# Side-chain changes in a minibinder against a DUF192 protein

The surface covered by the binder combines a short helical stretch, β-strand residues and neighbouring loops, with aromatic and sulfur-containing side chains among charged ones. It belongs to a DUF192 domain-containing protein from Pseudomonadota.

Target sequence: MKKRSSVLRSSIASVLCAAAFSAAAQGGGASLPVAELGAGMYRIEAEVAHTADARQTGLMHRVAMPLHRGMVFVFPEEGAHCMWMRNTHLSLSVAFIDARGKILNIERMAPRTEVNHCAAAPARFALEMNAGWFEERGIAAGALLRGIDRLPAPR

Starting 86-residue minibinder: PLFNPEVMIKEIEKLAKELEEEGFDEEKFEKFKMKAVTMVVGLKEMPEEEREEYVERLREALKRVRKVEGAAEWAEEFMKKHGLEE

All structures and binding effects are computer predictions, not measurements. Each mutant carries changes to the binder and is compared with the reference, the best design up to that point.

## The N-terminal strand and second helix

Phe3→Gly + Met34→Ile + Glu45→His is predicted to diminish binding. In the starting design, these positions touch the target's Cys82, Ala80 and Arg55, respectively, the last through a salt bridge. The mutant has no reliable placement. Glycine may loosen the strand, but no change is isolated.

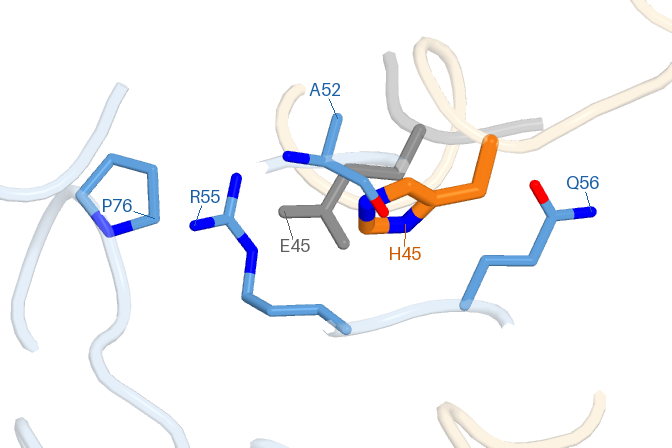
Glu45→His near target Ala52 and Arg55, with the old side chain gray, the new one orange and target residues blue. Here and below, any dashes link polar atoms that lie close in one sampled model; the text follows the consensus of the predictions, so the two can differ.

With Val41→Asp + Lys44→Glu + Glu45→Ala, predicted affinity falls. The original helix residues rest against target His81 and form salt bridges with Glu77 and Arg55. The mutant's position is uncertain, though repulsion between its Glu44 and target Glu77 could contribute.

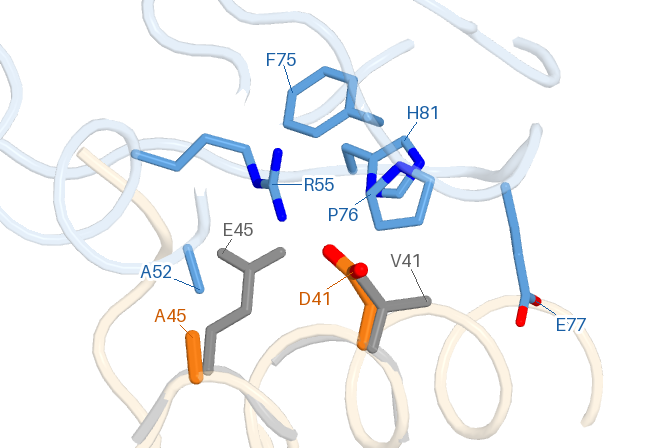
Glu45→Ala and Val41→Asp, overlaid on the earlier pose, near target Arg55, Glu77 and His81.

Phe3→Trp + Glu45→Ala comes out ahead in the prediction and becomes the reference. Trp3 keeps the backbone pairing with target Cys82, and its larger ring also packs against Trp84 and Asn116. Ala45 gives up the salt bridge and meets target Cys118. The binder shifts, bringing its Met8 to target Trp84 and its Glu11 to target Arg86, so the benefit may be distributed.

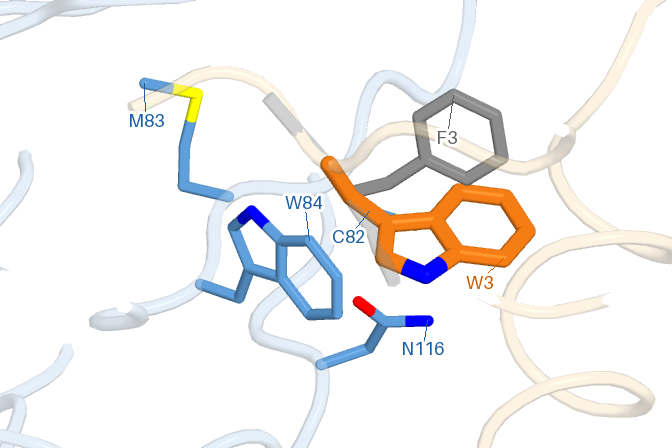
Phe3→Trp beside target Cys82, Trp84 and Asn116.

Thr38→Ser makes predicted affinity fall sharply. Thr38, in the second helix, lies against target Val115 and Asn116, whereas the mutant yields no dependable complex. Serine lacks threonine's methyl group, which may matter in this particular sequence.

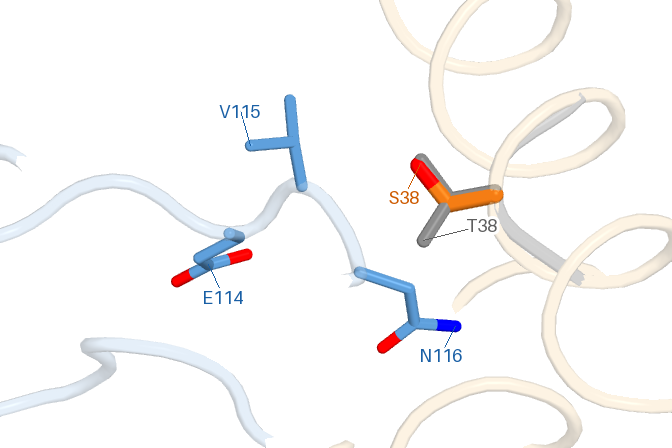
Thr38→Ser, overlaid on the earlier pose, near target Glu114, Val115 and Asn116.

Leu2→Ile + Trp3→Lys comes out far behind in the prediction. Leu2 nestles against target Arg55, Phe75 and Met83, while Trp3 covers the adjacent patch. Altering one side chain's branching and replacing the other's ring with a charge plausibly unsettles the strand, and the mutant cannot be placed with confidence.

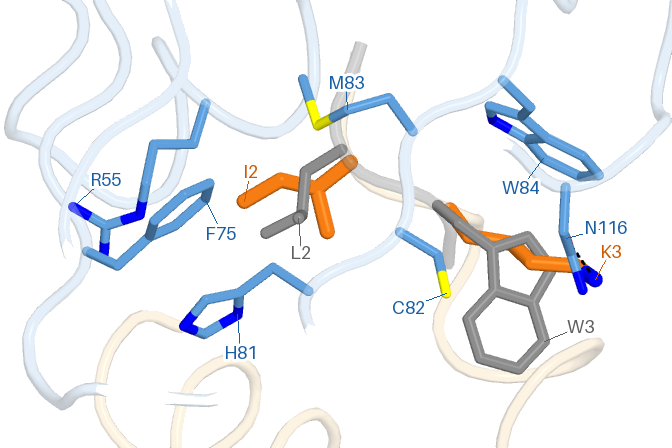
Leu2→Ile and Trp3→Lys among target Arg55, Phe75, Met83 and Trp84.

Met34→Glu is predicted to boost binding greatly and is carried forward. Neither residue at this second-helix position touches the target consistently. The binder's Leu2 gains a backbone hydrogen bond to target Trp84, but the contacts do not explain so large an effect.

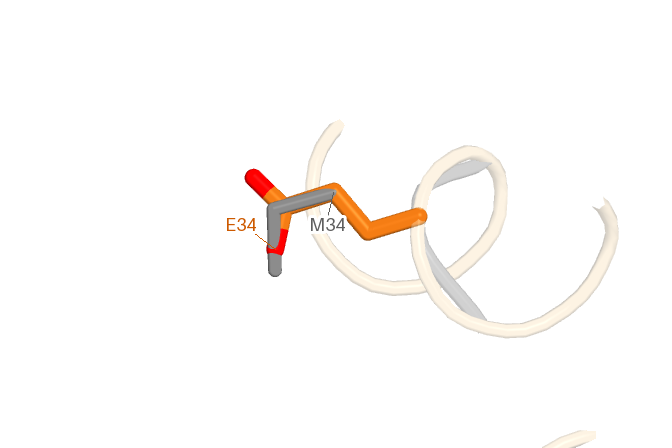
Met34→Glu, with no target residue near enough to be drawn.

## The strand and its flanking contacts

For Leu2→Met + Ile12→Leu, predicted affinity is lower. Met2 preserves the backbone hydrogen bonds but loses contact with target Met83, suggesting a poorer fit for its unbranched chain. Position 12, in the first helix, makes no lasting target contact, although an indirect effect remains possible.

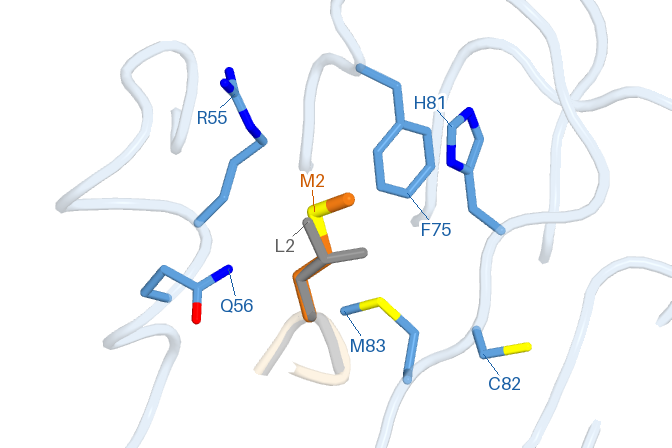
Leu2→Met near target Arg55, Phe75 and Met83.

Ala45→Ile is predicted to diminish binding. Isoleucine keeps the contact with target Ala80 and adds Cys82, while the binder's Thr38 loses target Val115. The branched side chain may disturb how the second helix sits.

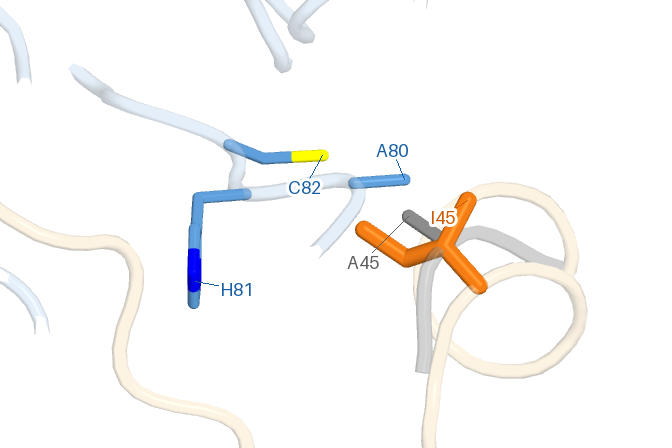
Ala45→Ile beside target Ala80, His81 and Cys82.

Leu2→Glu + Trp3→Phe + Glu50→Asp leaves predicted affinity about level, and the reference stands. Glu2 still reaches target Phe75 and Met83, adding a salt bridge to Arg55 and a hydrogen bond to His81. In the shifted pose, Phe3 lacks tryptophan's packing against target Trp84 and Asn116, so gains and losses may cancel. Position 50, in the third helix, has no persistent target contact.

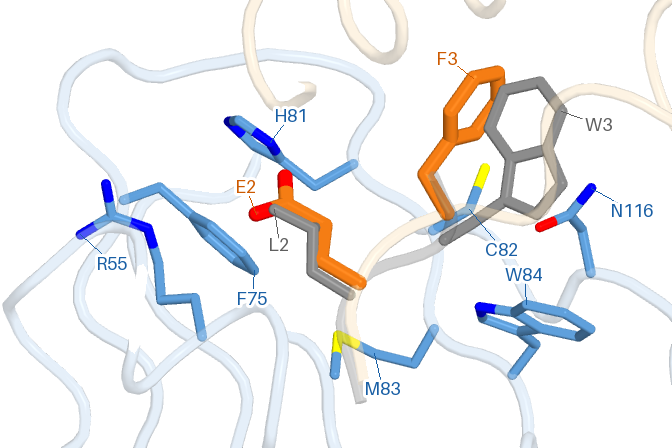
Leu2→Glu and Trp3→Phe near target Arg55, His81, Cys82 and Trp84.

With Val7→Ile, predicted affinity is essentially unchanged, and valine stays. Both side chains lean on target Trp84 from the first helix, and the extra carbon finds no new partner.

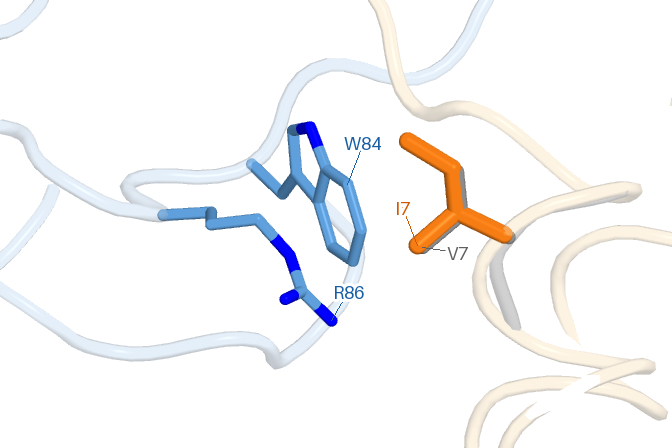
Val7→Ile beside target Trp84 and Arg86.

Pro1→Ile + Ala45→Leu gives a much lower predicted affinity. Pro1 fits against target Thr57, Met60 and Trp84, and Ala45 against target Ala80. No convincing arrangement emerges for the mutant. Losing proline's compact ring, adding bulk to the helix, or both could be responsible.

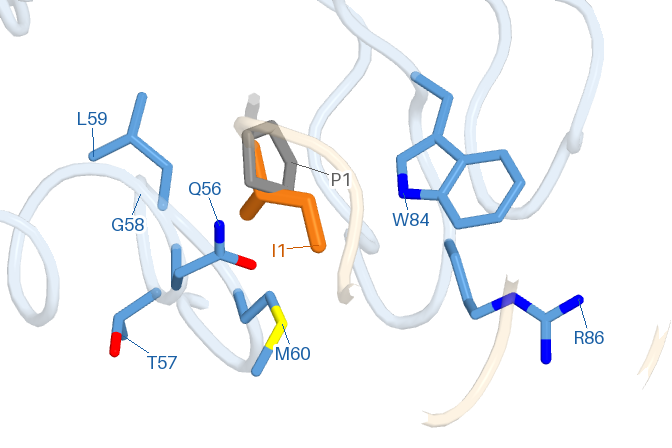
Pro1→Ile among target Thr57, Met60 and Trp84.

Leu2→Ser comes out behind in the prediction. The backbone hydrogen bonds survive, but serine no longer reaches target Phe75 or Met83. Since glutamate retains those contacts in a mutant that holds level, reach may matter more here than hydrophobicity alone.

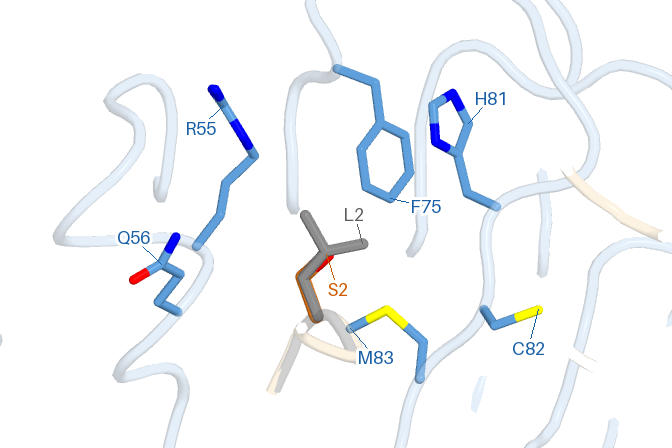
Leu2→Ser near target Arg55, Phe75 and Met83.

After Pro1→Val + Asn4→Thr, predicted affinity falls steeply. Val1 touches more target residues than proline does, including Gly58 and Glu128. However, Thr4 loses asparagine's hydrogen bond to target Gln56, and Leu2 loses its backbone bond to target Trp84. Strand geometry may outweigh the added contacts, though the two changes cannot be separated.

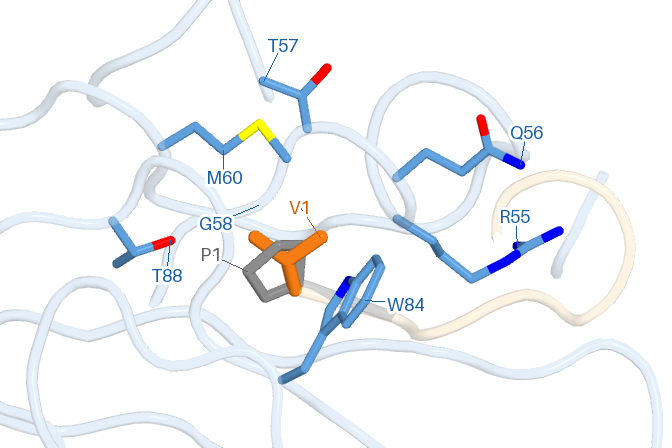
Pro1→Val near target Gln56, Thr57, Gly58, Met60 and Trp84.

## The helices facing the target's loops

Thr38→Ser, now made alongside the retained Glu34, is predicted to boost binding and is kept. Serine trades threonine's packing for hydrogen bonds to the backbone of target Glu114 and Asn116 and to the Asn116 side chain. The smaller residue may let its hydroxyl approach this loop more freely. The same change falls far behind when the binder carries Met34, so its effect depends on the surrounding sequence.

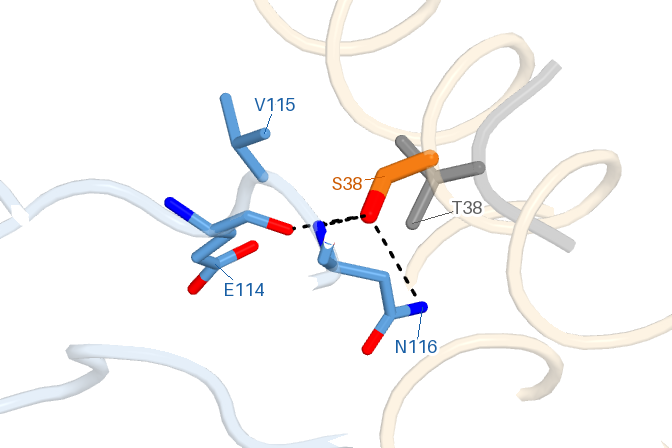
Thr38→Ser beside target Glu114, Val115 and Asn116.

With Lys10→Glu + Glu11→Asp + Val41→Thr, predicted affinity rises, and all three enter the reference. Position 10 still lacks a stable target contact, Asp11 keeps the salt bridge to target Arg86, and Thr41 stays against target Asn116. The binder's Val7 and Met8 newly touch target Arg86 and Glu114, respectively. The first helix may sit more snugly, but no single change can be credited.

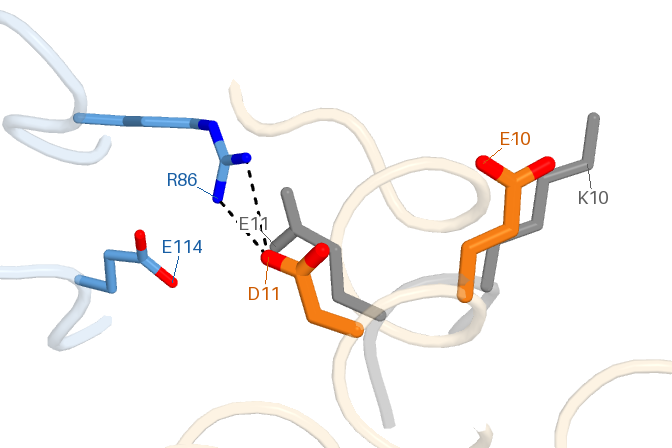
Glu11→Asp and Lys10→Glu with target Arg86 and Glu114.

Ala45→Lys makes little difference to predicted affinity and is not adopted. Lysine retains contact with target Ala80 and Cys118 and adds Cys82, without forming a salt bridge. Its flexible chain may be easier to accommodate than isoleucine.

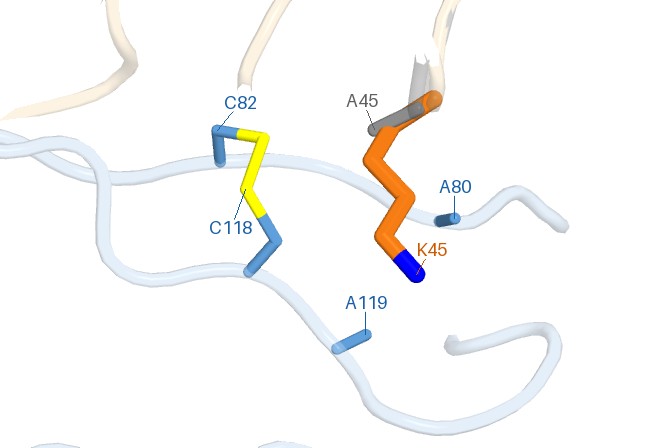
Ala45→Lys near target Ala80, Cys82 and Cys118.

Trp3→Val + Met8→Tyr comes out behind in the prediction. Val3 keeps the strand pairing but loses target Asn116, while Tyr8 leaves target Trp84 and Glu114 for Cys82. The binder shifts, perhaps because tyrosine moves toward space vacated by tryptophan.

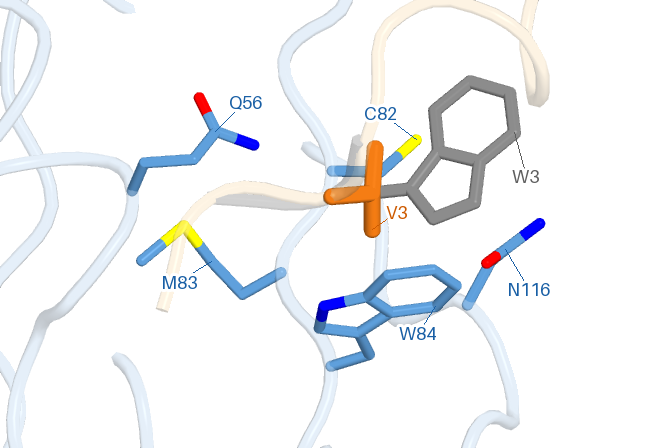
Trp3→Val near target Cys82, Met83, Trp84 and Asn116.

For Met8→Tyr alone, predicted affinity is far lower. Tyrosine keeps methionine's partners, target Trp84 and Glu114, and hydrogen-bonds to the latter's backbone. Meanwhile the binder's Ser38 loses its bonds to that backbone and to the target's Asn116 side chain. The ring may crowd this region, which would fit the milder loss when position 3 is small.

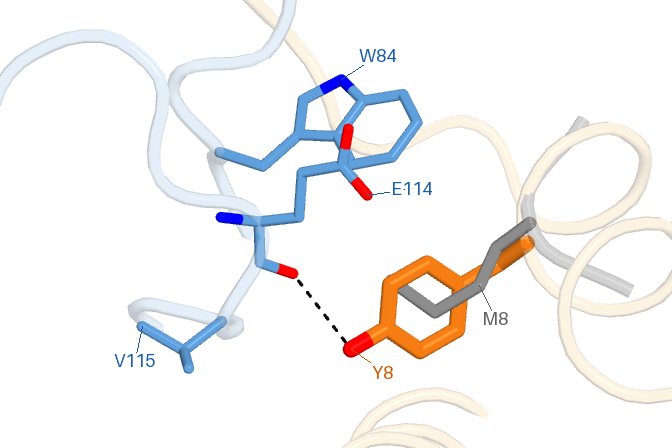
Met8→Tyr beside target Trp84, Glu114 and Val115.

## The whole interface

The best design carries Phe3→Trp + Lys10→Glu + Glu11→Asp + Met34→Glu + Thr38→Ser + Val41→Thr + Glu45→Ala. Its predicted affinity is far higher than that of the starting design, and its interface is modelled with confidence.

Final sequence: PLWNPEVMIEDIEKLAKELEEEGFDEEKFEKFKEKAVSMVTGLKAMPEEEREEYVERLREALKRVRKVEGAAEWAEEFMKKHGLEE

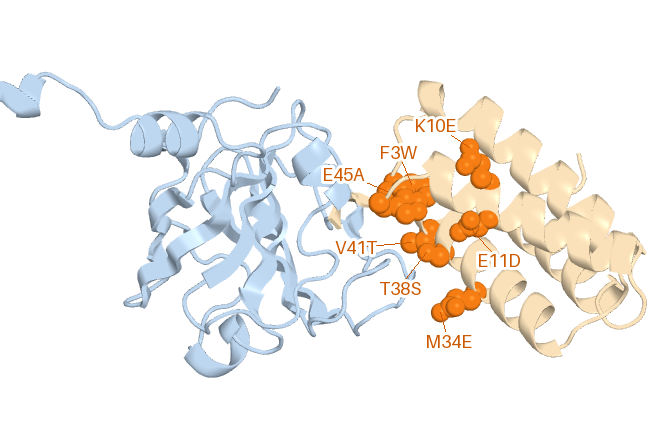
The final complex, with the target pale blue, the binder pale orange and side chains that differ from the start as orange spheres.

The predictions favor an N-terminal strand whose backbone pairs with target Trp84, Arg55 and Cys82. Its preferred side chains are a compact Pro1, a residue at position 2 that reaches target Phe75 and Met83, and a broad Trp3 ring, followed by Asn4 to hydrogen-bond with target Gln56.

In the binder's helices, they favor aliphatic side chains at positions 7 and 8 against target Trp84, an acid at 11 facing target Arg86, and alanine or flexible lysine at 45. Glu34 helps without lasting target contact, and with it present the small hydroxyl side chain of Ser38 suits the target's Glu114–Asn116 loop.

The predictions disfavor serine at binder position 2, tyrosine at 8 and isoleucine at 45. Replacing Pro1 or removing the aromatic ring at position 3 also looks unfavorable, although that evidence comes only from combined changes.